The target is the S4 RNA-binding domain of tyrosine-tRNA ligase from Listeria welshimeri serovar 6b. The site combines largely hydrophobic strands with neighbouring polar loops, and the binder is an antibody Fv.

Target sequence: VNLVDWLVSLGIEPSKRQAREDVTNGAIYINGERQQNVEKVIDASDRIENKFTIVRRGKKKYFLVSY

Starting design: VH: QVQLVQSGAEVKKPGSSVKVSCKASGGSAIIAIDHWVRQAPGQGLEYLGYIIADFGYTNYNEKFKGRVTITADKSTSTAYMELSSLRSEDTAVYYCARLVISRSGTYSEYWGQGTMVTVSS VL: DVVMTQSPLSLPVTLGQPASISCRSSQSLLLSKDNSALYWFQQRPGQSPRRLIYKLSNRASGVPDRFSGSGSGTDFTLKISRVEAEDVGVYYCMQAYENPNTFGQGTKLEIK

Co-folded model of the target and the binder:
Amino acid sequence: VNLVDWLVSLGIEPSKRQAREDVTNGAIYINGERQQNVEKVIDASDRIENKFTIVRRGKKKYFLVSY
Amino acid sequence: QVQLVQSGAEVKKPGSSVKVSCKASGGSAIIAIDHWVRQAPGQGLEYLGYIIADFGYTNYNEKFKGRVTITADKSTSTAYMELSSLRSEDTAVYYCARLVISRSGTYSEYWGQGTMVTVSS
Amino acid sequence: DVVMTQSPLSLPVTLGQPASISCRSSQSLLLSKDNSALYWFQQRPGQSPRRLIYKLSNRASGVPDRFSGSGSGTDFTLKISRVEAEDVGVYYCMQAYENPNTFGQGTKLEIK
Repeated sequence: VNLVDWLVSLGIEPSKRQAREDVTNGAIYINGERQQNVEKVIDASDRIENKFTIVRRGKKKYFLVSY
Repeated sequence: QVQLVQSGAEVKKPGSSVKVSCKASGGSAIIAIDHWVRQAPGQGLEYLGYIIADFGYTNYNEKFKGRVTITADKSTSTAYMELSSLRSEDTAVYYCARLVISRSGTYSEYWGQGTMVTVSS
Repeated sequence: DVVMTQSPLSLPVTLGQPASISCRSSQSLLLSKDNSALYWFQQRPGQSPRRLIYKLSNRASGVPDRFSGSGSGTDFTLKISRVEAEDVGVYYCMQAYENPNTFGQGTKLEIK
């Protein structure tokens, strides 16, 4: 799943436009690592203990994605 | 650097419950995941479950059929594991471990010293 | 549950020599290319376990580069390129592909 689409489908971002902007500007972190590639594909390698992914938007907003 | 200090050894009778604490000190983390693992004397490791306190999310090994409860108190930086309806085969050293994810994405894992729980009549 | 099988269970090694520990899972642990839900832990005598390797081949912080993990699908290996005295202990593989996480039986590494 594409990172931008994934963020929108989860409700972490309100729109694809906002998601692309936030990724490009370095506001999105996956498991603590900044992700600025709007073409990134989210897959099982982005999971902690194969059970969840932690997304940060900006400085203080954290989201738990569970599988 | 983080230190995890567990509560002291316990001797329990079959059918009772035990609650082991695991207090973290030092360091700061964006997200922490607290795992619980046990090791019967002379045996290997067995996973009990985990908690992500910031999200109130827990997951338990179904082998224990609801006998295990993992909780956390963020104000005291303490996690707890309670095992009920104790049996002799629950005799083990119980370990807590904390996986910490820093703002830079670095993983660090810290372990408590272990808590011996002996179940005997 | 996923069954994890280690071999050998006892591994005497001459100091300075390489060591190799095998781990086999009852089902594939593959997550993506070069990634599997396979982890390695070390437990030195009288100590708590510590994580050595996460997701197949990634060394945890502070783990010497003489430790390396590899494998694919269902067959995994932990290698120590040059065994040192501090490496004595029991090594466990663990899978996190399917709940609950499960460990292998352990491999006791000793200096002979």

All structures and binding effects here come from computer prediction, not laboratory measurement. Numbering is sequential along each chain. Binder residues are marked VH or VL, and unmarked residues are the target's. Each mutant is made from the incumbent, the best design so far.

Q: VH Tyr50 packs against Lys51 and Phe52, VH Arg103 lies near like-charged Arg56, VH Tyr107 meets Ile48, and VL Tyr39 grazes Glu49 and Asn50. With VH Y50I/R103V/Y107W and VL Y39H, would binding strengthen?

A: No, predicted binding stays about the same. The tryptophan adds Asn31 and Ile54, but the isoleucine gives up Lys51 and other packing is lost, so gains and losses may cancel.

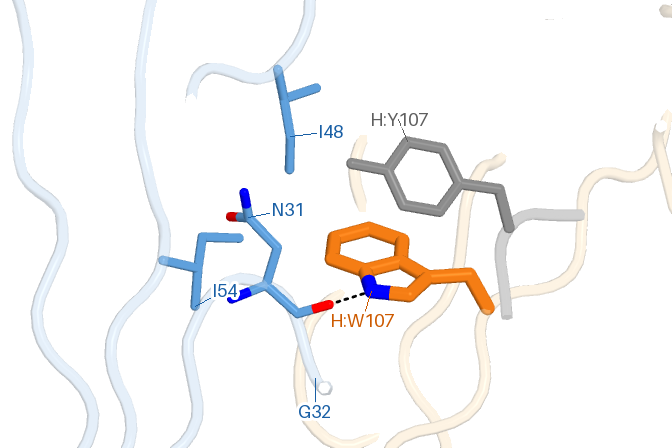
VH Y107W beside Asn31, Ile48 and Ile54, with the old side chain gray, the new one orange and target residues blue. In every panel, a dashed line is a polar contact in that particular model; the discussion ignores those that don't recur across predictions.

Q: VL Asn35 brushes Ser45, and VL Ala96 skims Glu49 through Lys51. Is VL N35Q/A96T better, worse or the same?

A: About the same, by prediction. The glutamine makes no lasting contact, while the threonine hydrogen-bonds with Glu49 and Lys51, for no evident net benefit.

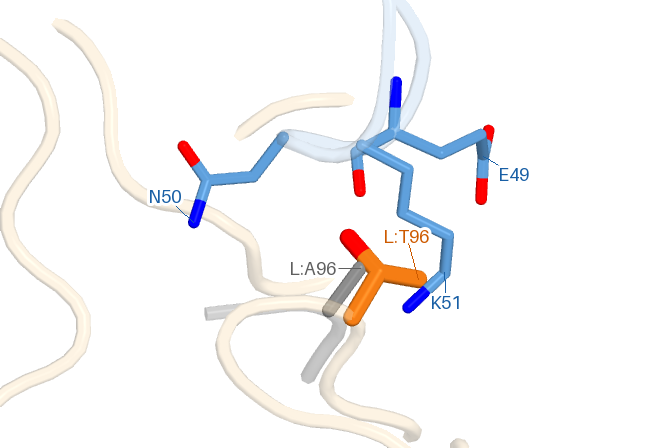
VL A96T beside Glu49, Asn50 and Lys51.

Q: VH Gly105 shares a backbone hydrogen bond with Gly32, and VL Asn101 hydrogen-bonds to Lys51. Does VH G105A with VL N101L compromise recognition?

A: Yes, predicted recognition suffers. No reliable pose emerges, so explanations are tentative, but leucine's side chain cannot replace asparagine's hydrogen bond.

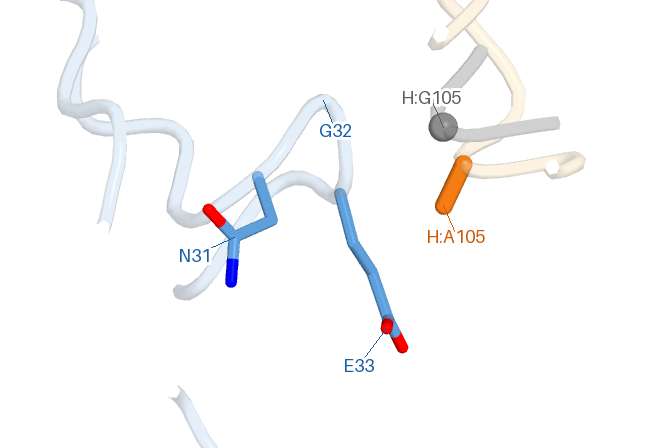
VH G105A beside Asn31, Gly32 and Glu33.

Q: VH Ile30 touches Tyr62, VH Ile33 touches Phe52, VH Tyr57 covers Leu64 and Ser66, and VH Thr106 has no regular partner. Would VH I30T/I33V/Y57V/T106I raise or lower binding?

A: Neither, by prediction. The new side chains let go of Tyr62 and Ser66, but the valines retain Phe52 and Leu64, which may suffice.

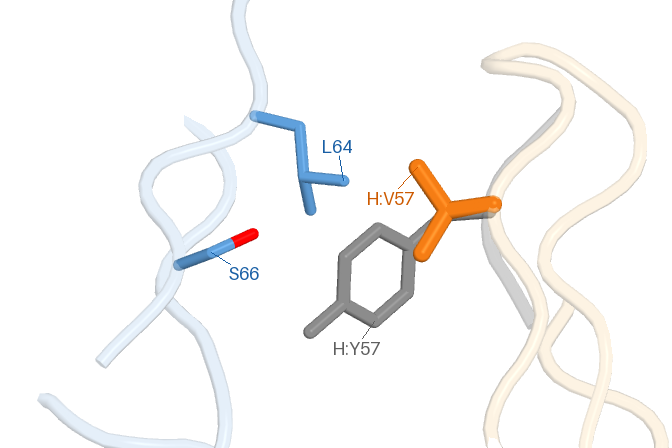
VH Y57V beside Leu64 and Ser66.

Q: VH Ser104 grazes Gly32 and Glu33, next to VH Gly105's bond with Gly32. Does VH S104I/G105D make a weaker binder?

A: Not weaker, just equivalent in the model. Neither new residue holds the target, suggesting that the backbone bond is dispensable.

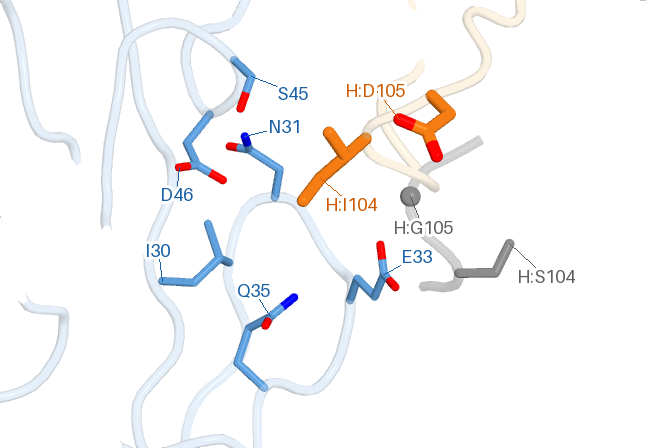
VH S104I/G105D near Asn31, Glu33 and Gln35, with the old binder laid onto the new pose.

Q: VL Leu31 rests on Ala44 and Asn50, and VL Ala37 brushes Asn50. If the binder carried VL L31G/A37L, would binding get stronger?

A: No, it is predicted to weaken, and the binder cannot be placed reliably. Glycine may remove useful packing, or the added leucine may crowd Asn50.

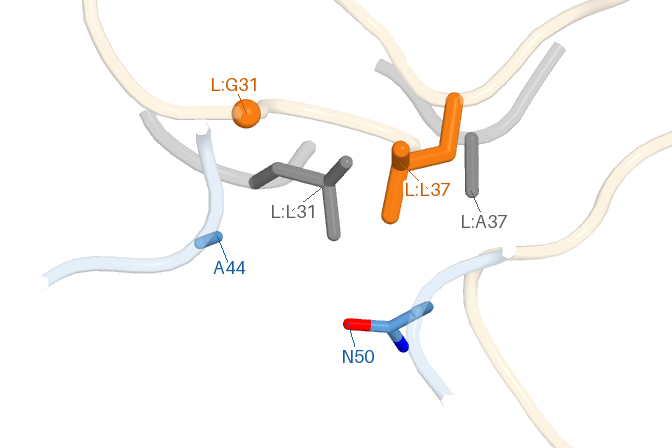
VL L31G/A37L beside Ala44 and Asn50.

Q: VH Ile52 contacts Phe52 and Leu64, while VH Arg103 neighbours Arg56. How does VH I52L/R103H compare with the incumbent?

A: Modelled binding is much the same. Leucine keeps both partners and histidine skims Gly32. Removing the like-charge pairing apparently buys little.

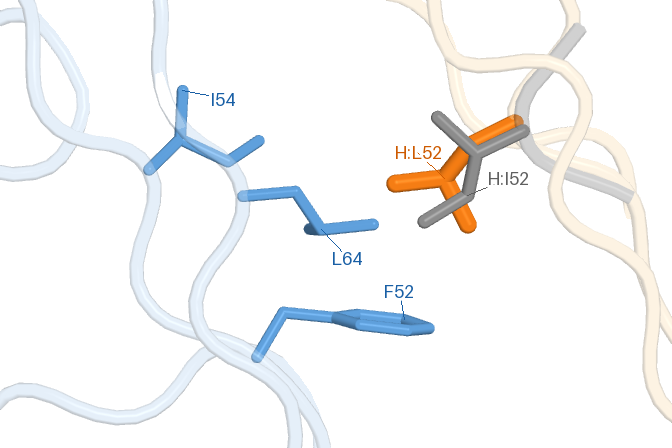
VH I52L beside Phe52, Ile54 and Leu64.

Q: VH Ile31 lies against Ile54 and Tyr62, and VH Ile33 against Phe52. Does VH I31D/I33L compromise recognition?

A: No, predicted recognition is essentially unaffected. Leucine retains Phe52 while aspartate disengages, so the packing of VH Ile31 seems expendable.

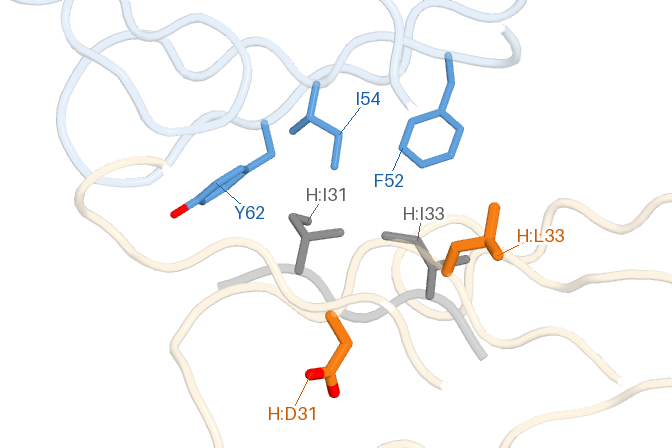
VH I31D/I33L beside Phe52, Ile54 and Tyr62.

Q: VH Arg103 sits by Arg56, and VH Ser104 lightly meets Gly32 and Glu33. Would VH R103G/S104G be expected to raise or lower binding?

A: Neither, so the starting design remains the incumbent. The glycines keep only a glancing touch on Glu33, suggesting that the original side chains contribute little.

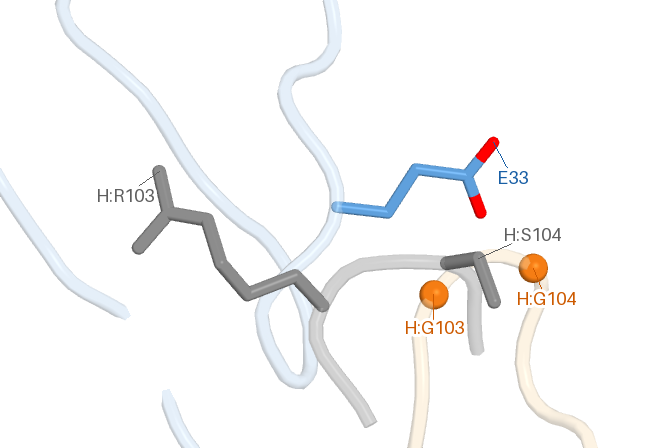
VH R103G/S104G near Glu33, with the old binder laid onto the new pose.

Q: VH Tyr57 covers Leu64 and Ser66, while VL Asn35 hardly reaches Ser45. Does VH Y57H with VL N35V weaken binding?

A: No, it is predicted to be stronger, and this mutant becomes the incumbent. Histidine keeps Leu64, and valine settles against Ala44 and Ser45. That added loop packing plausibly helps, though neither edit is tested alone.

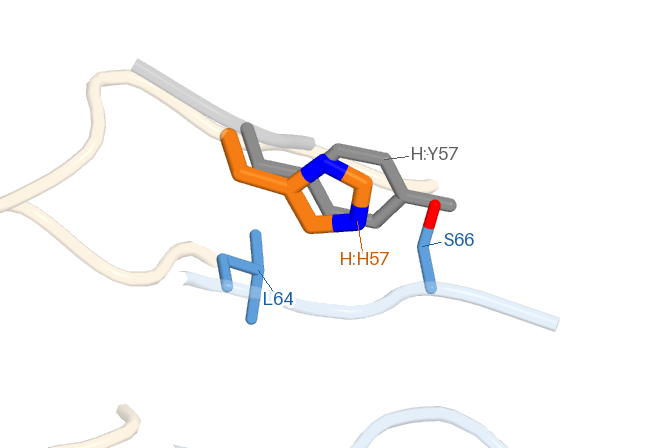
VH Y57H beside Leu64 and Ser66.

Q: VH Ile101 and VH Tyr107, in CDR-H3, both lean on Ile48. With VH I101L/Y107L, would binding get stronger?

A: Yes, by prediction, and both edits carry forward. VH Leu107 holds Ile48 while VH Leu101 moves to Asn31 and Ile54, perhaps spreading hydrophobic coverage more usefully. VH Arg103 also packs against Arg56 and bonds to the Lys59 backbone, though VH Tyr50 loses Phe52.

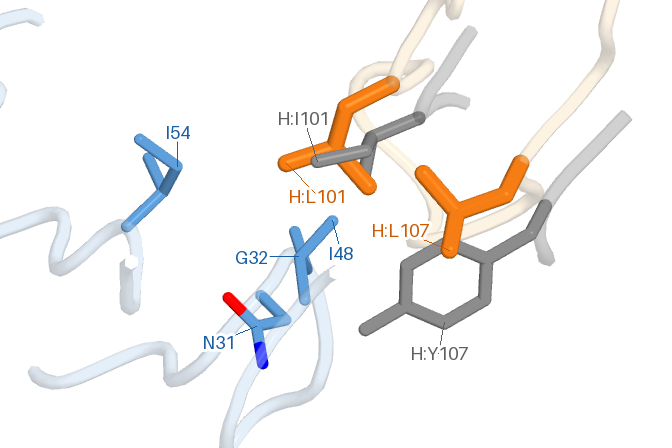
VH I101L/Y107L beside Asn31, Ile48 and Ile54.

Q: VH His57 touches Leu64, and VH Leu107 touches Ile48. Is VH H57Q/L107F better, worse or the same?

A: Worse, in the model. Glutamine trades Leu64 for a hydrogen bond to Ser66. Phenylalanine spans Asn31, Ile48 and Ile54, but VH Leu101 loses Asn31. Lost hydrophobic packing or competition within CDR-H3 could be responsible.

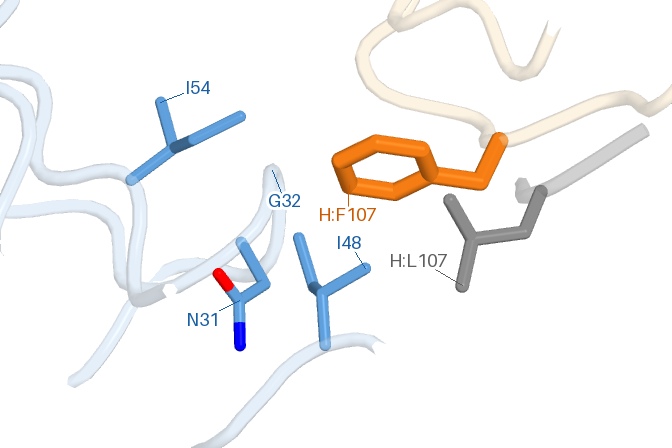
VH L107F beside Asn31, Ile48 and Ile54.

Q: VH Leu99 rests against Glu49, and VL Leu31 against Ala44 and Asn50. Does VH L99I with VL L31Y compromise recognition?

A: Yes, computed recognition declines. Tyrosine keeps both partners, but isoleucine only grazes Glu49, which loses its salt bridge to VL Arg51 and gains a hydrogen bond from VH His35. That rearrangement may be the cost.

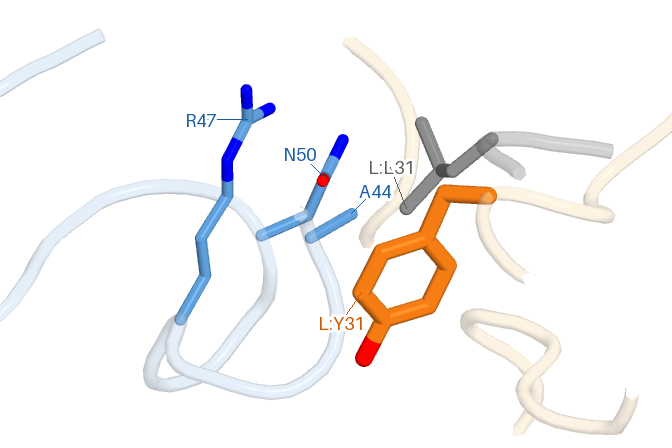
VL L31Y beside Ala44, Arg47 and Asn50.

Q: VH Phe55 lies across Tyr62, Phe63 and Leu64, while VH Ser104 skims Gly32 and Glu33. Would VH F55V/S104Y raise or lower binding?

A: Lower it sharply, the model predicts. Neither replacement engages the target, and VH His57 loses Leu64. Valine is probably too short to cover the strand as the ring does.

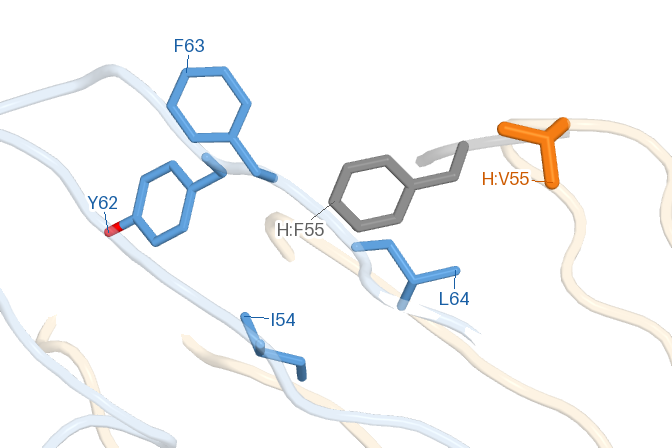
VH F55V beside Tyr62, Phe63 and Leu64.

Q: VH Phe55 spans Tyr62 through Leu64, VH His57 meets Leu64, VL Leu31 contacts Ala44 and Asn50, and VL Tyr97's backbone bonds to Asn50. Does VH F55L/H57V with VL L31R/Y97S make a weaker binder?

A: Yes, far weaker by prediction, with no trustworthy pose. Disturbing strand and loop contacts together may leave too little support, but no single edit can be blamed.

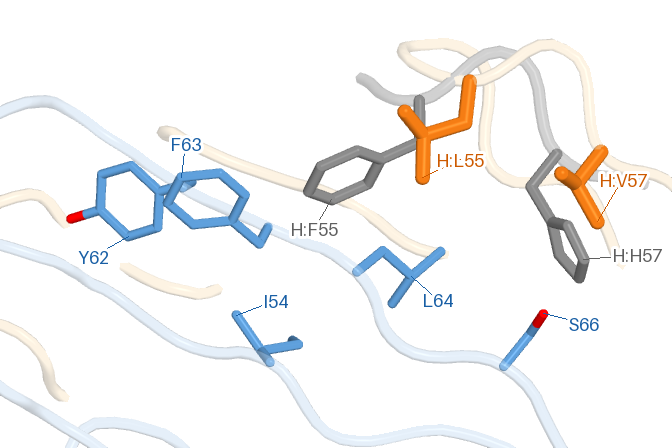
VH F55L/H57V beside Tyr62, Phe63, Leu64 and Ser66.

Q: VH Ala29 has no steady partner, VH His57 touches Leu64, VH Ser104 grazes Gly32 and Glu33, and VL Asn99 hydrogen-bonds to Lys51. With VH A29S/H57N/S104G and VL N99S, would binding strengthen?

A: No, it is expected to weaken instead. VH Asn57 retains Leu64, but VL Ser99 no longer holds Lys51. The missing hydrogen bond is one plausible cause, and loss of the histidine ring another.

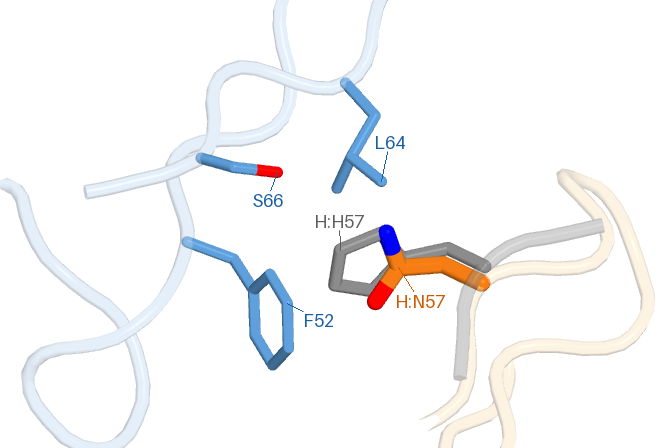
VH H57N beside Phe52, Leu64 and Ser66.

Q: VH Ile33 touches Phe52, while VH Glu109, VL Asp34 and VL Glu98 make no persistent target contact. Is VH I33V/E109L with VL D34G/E98G better, worse or the same?

A: Better, by prediction, and the edits are kept. Valine retains Phe52, VH Tyr50 regains it, and the backbones of VL Gly98 and VL Ala96 bond to Lys51, although the VL Arg51 salt bridge disappears. Glycine may let CDR-L3 fit more closely, and shedding acidic residues may suit a site bearing Asp43, Asp46 and Glu49. These effects cannot be separated.

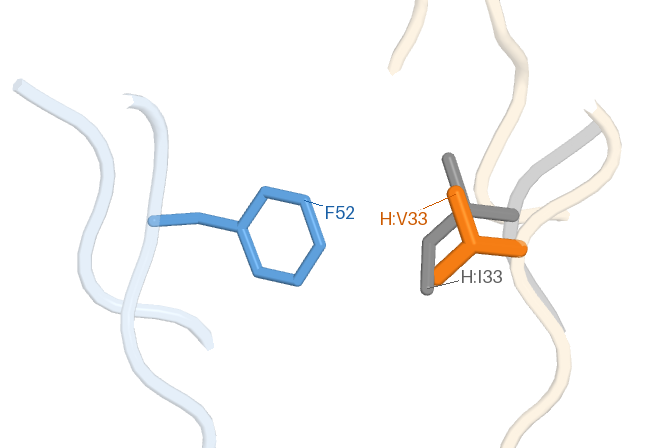
VH I33V beside Phe52.

The best design overall carries VH I33V/Y57H/I101L/Y107L/E109L and VL D34G/N35V/E98G. It is predicted to bind far better than the start, with moderate confidence in its interface.

Its sequence: VH: QVQLVQSGAEVKKPGSSVKVSCKASGGSAIIAVDHWVRQAPGQGLEYLGYIIADFGHTNYNEKFKGRVTITADKSTSTAYMELSSLRSEDTAVYYCARLVLSRSGTLSLYWGQGTMVTVSS VL: DVVMTQSPLSLPVTLGQPASISCRSSQSLLLSKGVSALYWFQQRPGQSPRRLIYKLSNRASGVPDRFSGSGSGTDFTLKISRVEAEDVGVYYCMQAYGNPNTFGQGTKLEIK

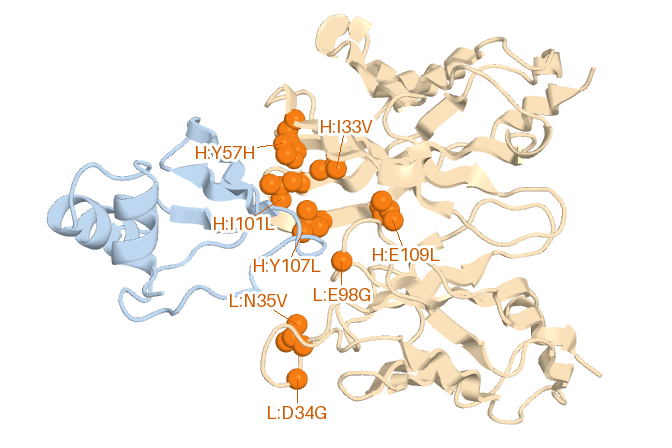
The final complex, with the target pale blue, the binder pale orange and side chains that differ from the start as orange spheres.

On the target's strands, the predictions favor broad hydrophobic cover: an aromatic VH Phe55 across Tyr62 through Leu64, VH His57 on Leu64, and VH Val33, VH Tyr50 and VH Ile52 around Phe52. Leucines at VH 101 and 107 suit Ile54 and Ile48, whereas mutants placing tryptophan or phenylalanine at VH 107 gain contacts there without improving.

On the loops, they favor aliphatic VL Leu31 and VL Val35 against Ala44, Ser45 and Asn50, and CDR-L3 hydrogen bonds to Glu49 through Lys51, with glycine at VL 98 and asparagines at VL 99 and 101. VH 103 and 104 appear tolerant. Judging from combined edits, the changes to avoid are shrinking VH Phe55, replacing VL Leu31 and removing those asparagines.